# Editing a minibinder against a MarR family transcriptional regulator

The target, a MarR family transcriptional regulator: MSITIDTNTFGFLLTDLARLIRADLDQRIVDEGIGLTPGEARTLLHAARAGEVRQNVLADRMGLEAMTLSTYVDRLEDRGLVQRVSDPSDRRAKLVRLTPAADEALQAIMRATAAVRGRAREGLSEEEWETLRQLLQKVRLNFSPAAEESGRE

The starting minibinder: MEELVKKFKEAGEKQPGYLYALYDKDEGSLLFAQKGKSFLLTKKSDKIYNADKGEEIDEEEREFLNKNLSEELLELIEEIIKELAKMQ

Backbone model:
């Protein structure tokens, strides 16, 4: 009779895990020596995955304040890694577009993310890792806007 | 695979609006994005996926690809899918 049950284990585990993974990634990005801060590097990766979106969309995806993201984009633009371009549907809006010069930095960032995954999967079989990923995706979908609309029915 | 990815990136640089691609050798996947739409090729399937939803692309998304990507990119997508399948 020595079982302790923590009713907040899911939420605390995920929050703590996200912090630990972020710290590991940030250190590995620094170790790549690409001349970008971890925040700038993460911004570049998110911009690459989004494929030309408005800054406010990018900030929202990253959970950042608009000014913080704007500072990162300024620095990336000064380095020639991204450019702001007019949104054809609204000339007052700017999209964040990657340049070909970003490729080398992104390859380094991808190496860092692969190393983080390698560390994360230590002690897990390929089946266990794939199941974990699938379960996390299922849980993630429960919090999507589309899922909220469906769940209200 | 690396040579195909290099060709894909080079063709993407010529694409209007610049189509960018991220190759993840560890995962066996290629993500590419343009005009706010993200797509995924993966060793786990011979289908093209919407990278944000994790679902196979629908008819509208397939039409988007056919209309917006060069013939070279479309051919490379098919070649890359075949090469990724060999990584199983």

All structures and binding effects described here came from computation, not measurement.

## E13R

The first candidate, E13R, improved predicted binding. The binder's E13, in its first helix, had rested against the target's P100, and arginine did the same, while the binder's Y18 lost contact with target T99. These contacts did not explain the gain. One possibility is that a positive charge was more welcome near the target's acidic D103, which already paired with binder K9, one helical turn away. This candidate became the template, the design on which further edits were made.

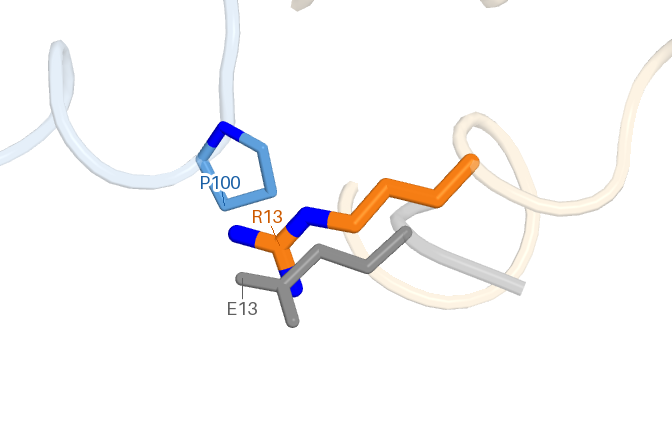
E13R beside target P100, with the old side chain in gray, the new one in orange and the target in blue. Only one of the repeated predictions is pictured each time, with dashes for its possible hydrogen bonds; only those that persist from model to model count as bonds in the text.

## D26W

With D26W, predicted binding was essentially unchanged. The binder's D26, in a loop, had formed salt bridges with target R117 and R121 and touched A114. Tryptophan gave up both bridges and lay against the target's M110, R111 and A114. The broader packing may have roughly repaid the lost charge pairing. The template kept its aspartate.

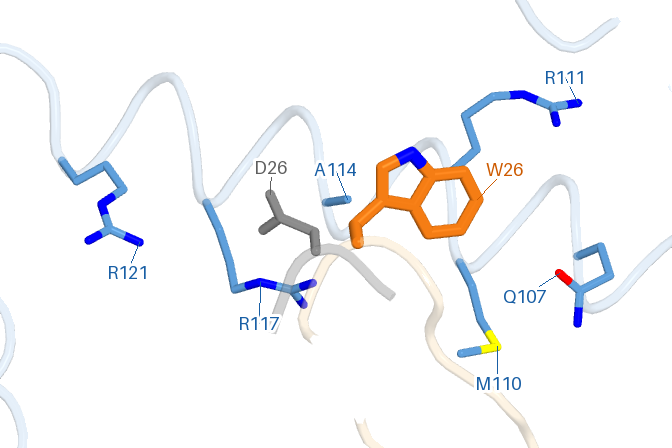
D26W among target M110, R111, A114, R117 and R121.

## E60D+Q88K

The predicted effect of E60D+Q88K was neutral. Binder position 60 lay in the second helix and position 88 at the end of the chain. Neither made lasting contact with the target before or after, so a shorter acid and an added positive charge presumably had little to act on. Neither edit was kept.

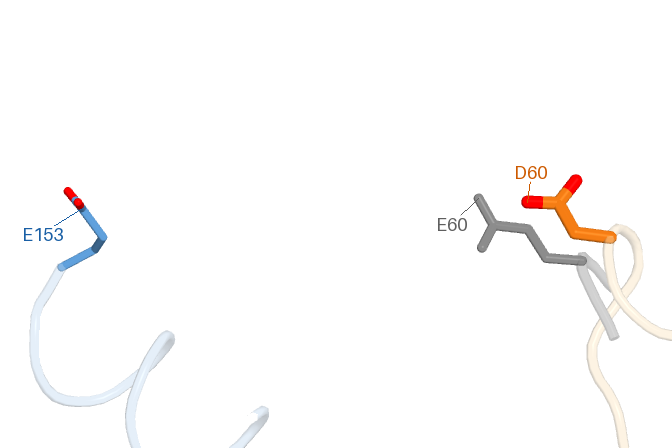
E60D, shown with target E153.

## K37R

K37R left predicted affinity about where it was. From the binder's third strand, lysine only grazed target A50, and arginine did no more. The swap preserved the charge and found no new partner, and the template stayed as it was.

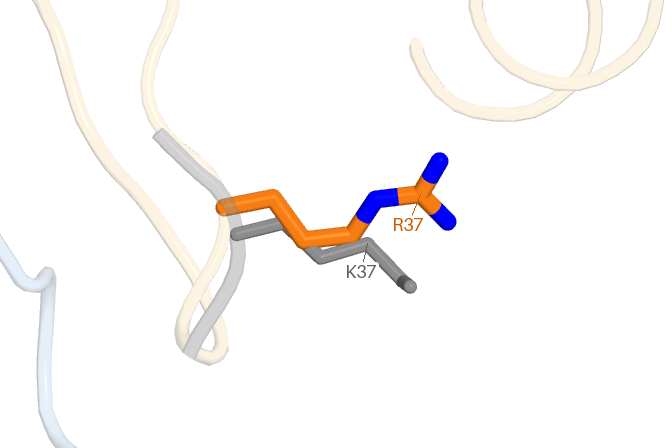
K37R, with no target residue near enough to be drawn.

## K35Q+G36L+A51G

Predicted affinity fell sharply with K35Q+G36L+A51G. In the template, the binder's loop residues K35 and G36 had both made backbone-to-backbone hydrogen bonds with target G51, and the G36 backbone also bonded to target A50 and R61. Binder A51, in another loop, only brushed target R140.

The candidate could not be placed reliably on the target and was dropped. G36L is a natural suspect, since glycine allows close approaches and backbone angles that leucine does not, but the three edits were not tested separately.

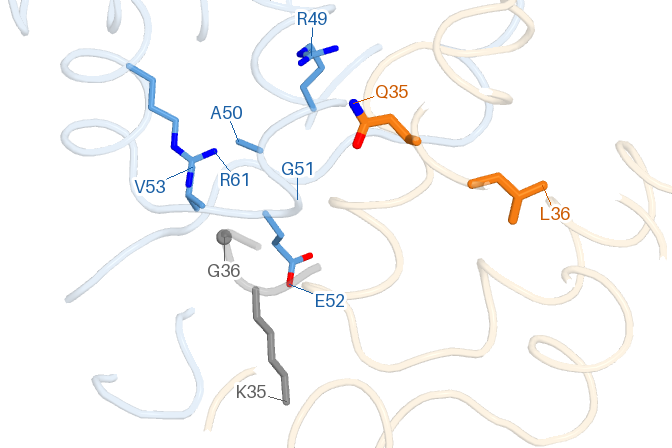
G36L and K35Q laid onto the template's pose, near target A50, G51, E52 and R61.

## Y20W+D24K+K53N

Y20W+D24K+K53N made a much poorer predicted binder. On the binder's first strand, Y20 had nestled against target A48, L98 and L106 while hydrogen bonding to D103. Tryptophan kept the packing but lost the bond. Further along that strand, D24K preserved contact with target M110 but replaced a salt bridge to R117 with two positive charges close together.

In a binder loop, K53N exchanged packing against target L141 for glancing contact with Q137 and R140. The binder's D26 also lost its bridge to target R121. The missing hydrogen bond and the charge repulsion were both plausible costs, though neither was isolated. The template was retained.

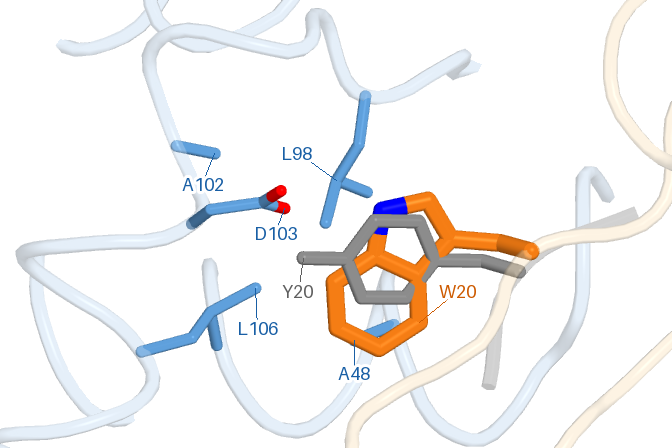
Y20W among target A48, L98, D103 and L106.

## R13A+K44N

R13A+K44N reduced predicted binding and was set aside. Alanine at binder position 13 no longer reached target P100. The binder's loop residue K44 had formed a salt bridge with target E130 while sitting near the like-charged R133; asparagine removed both interactions and only skimmed E130. Either the lost packing or the lost bridge could have been responsible.

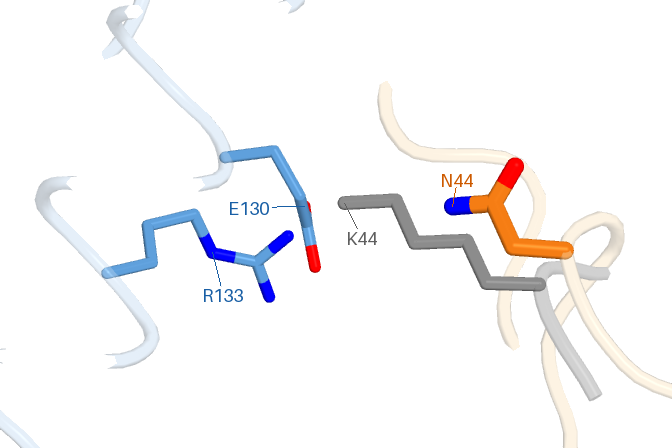
K44N near target E130 and R133.

## K44L+K53Y

For K44L+K53Y, the predicted effect was negative. Leucine at binder position 44 gave up the bridge to target E130, while tyrosine at 53 kept contact with target L141 and added S144. Elsewhere, two hydrogen bonds disappeared: binder G36 to target R61, and binder S38 to the backbone of target R49.

Both candidates that removed K44 fared worse, which suggested that its salt bridge was useful, although each carried a second edit. The template kept both lysines.

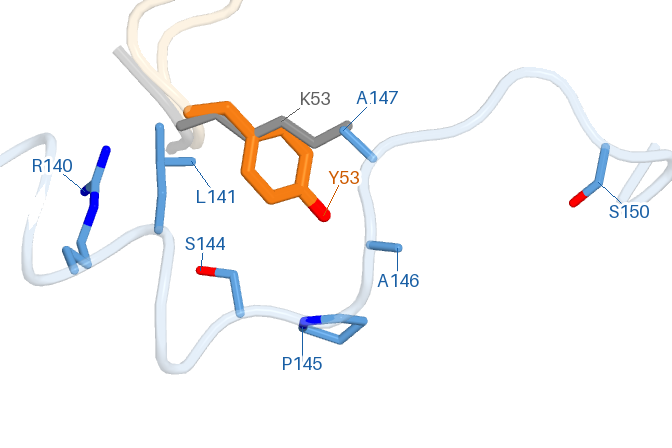
K53Y alongside target R140, L141 and S144.

## A11V+K35S+F64Y

Predicted affinity rose with A11V+K35S+F64Y. Binder positions 11 and 64, in the first and second helices, had no persistent target contact in either form. Serine at 35 kept the hydrogen bond to target G51, as might be expected of a bond made through the backbone.

The contacts offered no explanation for the gain. Subtle changes in the binder's own packing or loop shape were possible, but no single edit could be credited. All three entered the template.

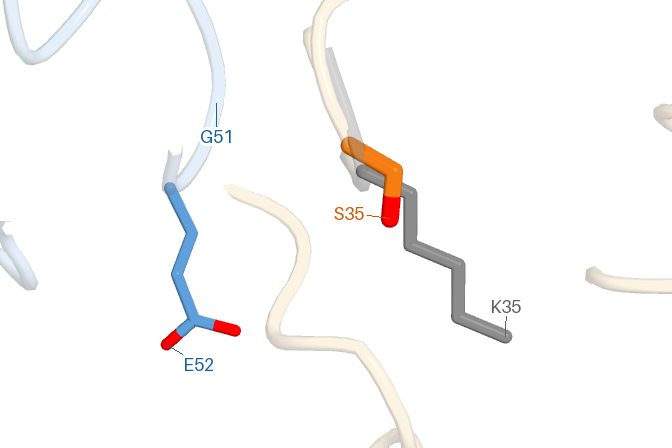
K35S next to target G51 and E52.

## D58T

D58T made no appreciable difference to predicted binding. This binder loop position had no stable contact with the target as either aspartate or threonine, so its charge apparently mattered little. The edit was not carried forward.

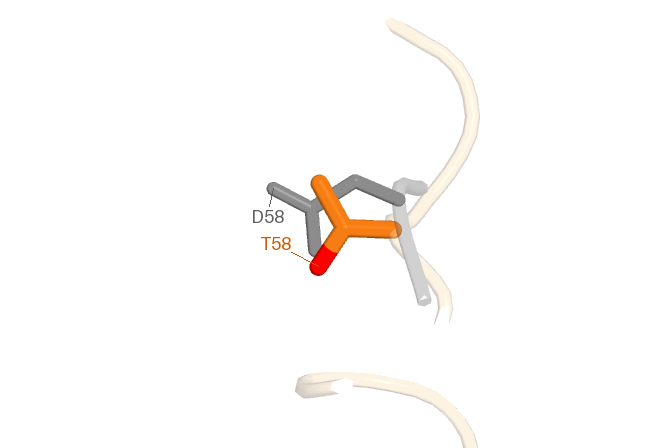
D58T, with no target residue within drawing distance.

## D24V+K53N

The candidate carrying D24V+K53N was a better predicted binder. Valine at binder position 24 gave up the salt bridge to target R117 but stayed against M110. Its branched, nonpolar side chain generally suits both a strand and a methionine neighbor. The binder's K53, whose backbone in this template bonded to target Q137, became an asparagine that packed against Q137 and made a backbone hydrogen bond to R133.

The whole binder also shifted. Its L22 gained contact with target D103, its Y23 backbone bonded to target Q107, and its S38 settled against target R49. In exchange, binder R13 lost a salt bridge it had by then formed with target D103, and binder L22 and D26 parted from target A48 and A114, respectively.

K53N had also appeared in a much poorer candidate, alongside Y20W and D24K. Keeping Y20 and avoiding a positive charge at 24 may have made the difference, but neither of the present edits was tested alone. Both joined the template.

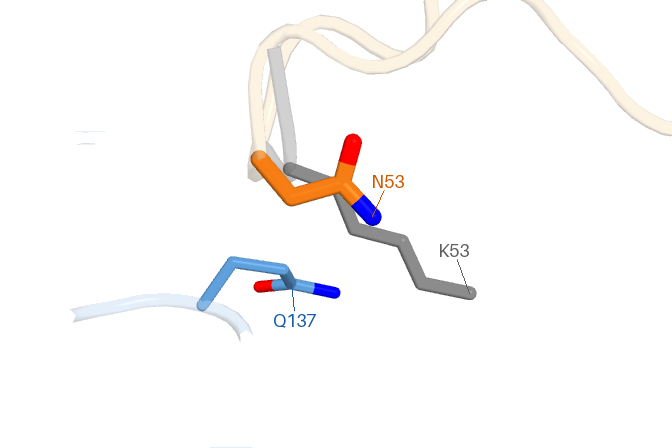
K53N near target Q137, with the previous binder laid onto the new pose.

## Y20M+A33Y

Y20M+A33Y greatly reduced predicted binding. No dependable bound arrangement emerged, so only the old contacts offered clues. Methionine lacks the ring that binder Y20 set against target A48, L98 and L106, as well as the hydroxyl suited to D103. The binder's A33, on the second strand, had sat against target R49, where a tyrosine may have been too bulky. Both edits were discarded.

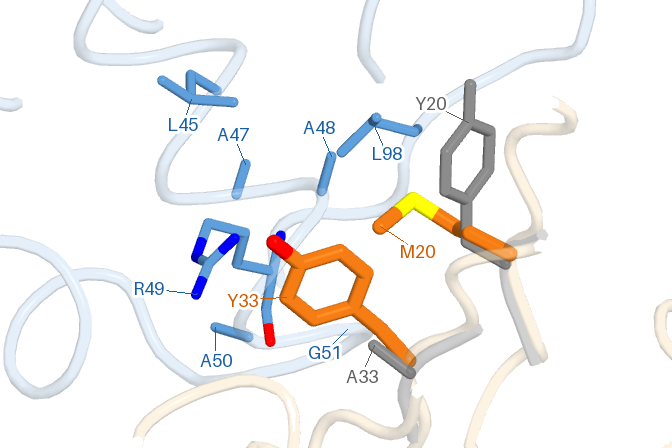
Y20M and A33Y laid onto the template's pose, near target A48, R49 and L98.

## A21Q+A33V+D52H

A21Q+A33V+D52H was expected to reduce affinity severely. In the template, binder A21 on the first strand had only grazed target D103, while binder A33 and the loop residue D52 both engaged target R49, one by packing and the other through a salt bridge.

This candidate also had no trustworthy placement and was not kept. Valine may have crowded R49 while histidine removed its acidic partner, though an effect of the larger side chain at 21 could not be excluded.

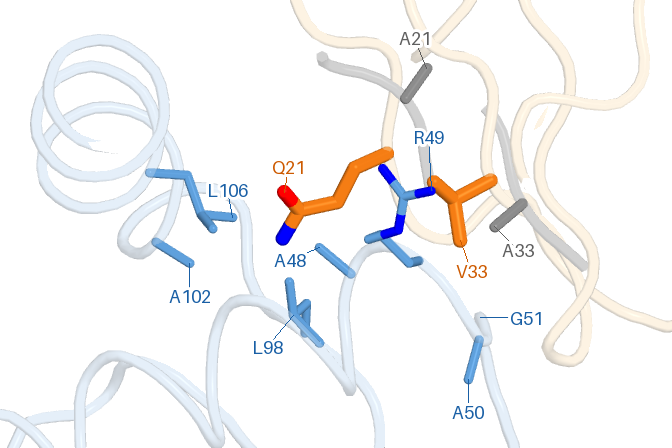
A33V and A21Q laid onto the template's pose, with target A48, R49, L98 and L106.

## A33S

Predicted affinity held steady with A33S. Serine preserved the packing against target R49 and added a hydrogen bond to the backbone of target A48. That bond may only have offset the cost of taking a hydroxyl out of water. The result fitted the idea that binder position 33 accepts small residues, and the template kept alanine.

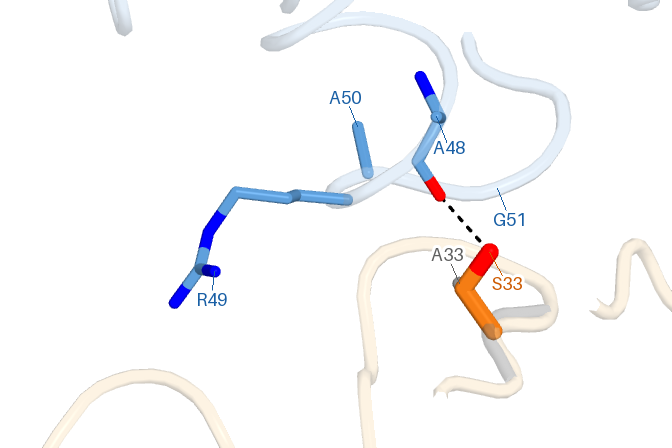
A33S beside target A48 and R49.

## K9Y+Y20M

The predicted effect of K9Y+Y20M was strongly negative. In the binder's first helix, tyrosine replaced K9's salt bridge to target D103 with faint contacts to D103 and Q107. Methionine at 20 still touched target A48 and L98 but lost L106 and the hydrogen bond to D103.

Binder R13 regained its bridge to D103, but binder L22 and N53 lost their packing against target D103 and Q137, respectively. Stripping D103 of its established partners was a likely cause, although the two edits' shares could not be separated. The template stood.

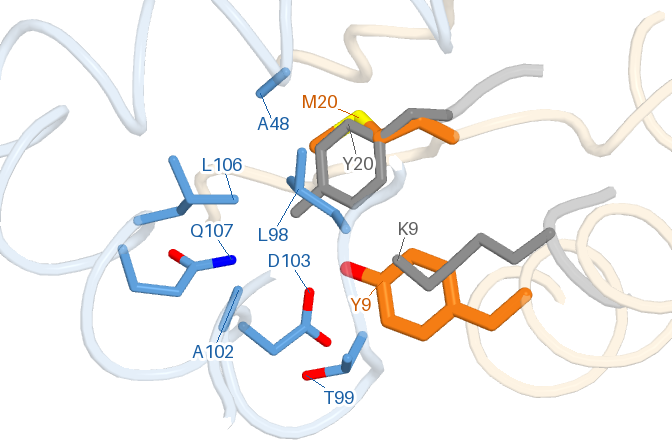
Y20M and K9Y with target A48, L98, D103, L106 and Q107.

## A11V+E13R+D24V+K35S+K53N+F64Y

The best design overall combined A11V+E13R+D24V+K35S+K53N+F64Y. It was a far better predicted binder than the starting design, and its interface was modelled with confidence.

Its sequence: MEELVKKFKEVGRKQPGYLYALYVKDEGSLLFAQSGKSFLLTKKSDKIYNADNGEEIDEEEREYLNKNLSEELLELIEEIIKELAKMQ

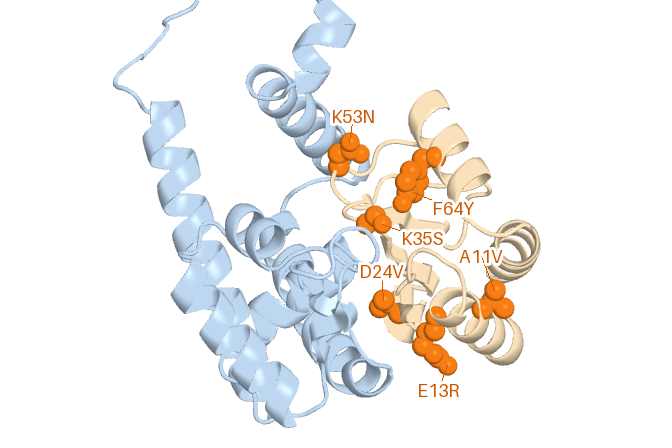
The whole final complex, with the target in pale blue, the binder in pale orange and side chains that differ from the start as orange spheres.

## What this target wants from a binder

The predictions favored a largely nonpolar face on the binder's first strand, with Y20, L22 and V24 covering target A48, L98, L106 and M110. Tyrosine at 20 supplied both a ring for packing and a hydrogen bond to target D103, which also paired with binder K9. Every candidate that replaced Y20 fared far worse, though always with other edits present. At binder position 13, beside target P100, arginine was preferred to glutamate.

Around target R49, the favored arrangement was a small binder residue at 33, an acid at 52 and a hydrogen-bonding serine at 38, with glycine at 36 offering its backbone to target A50 and R61. Binder E27 and E55 matched the charges of target R117 and R133, while binder N53 met R133 and Q137.

The predictions argued against bulk at binder positions 33 and 36, a positive charge at 24, and removal of K9, K44 or D52, all inferences from combined edits. They did not reward every new contact: neither tryptophan at 26 nor an extra hydrogen bond at 33 raised predicted affinity.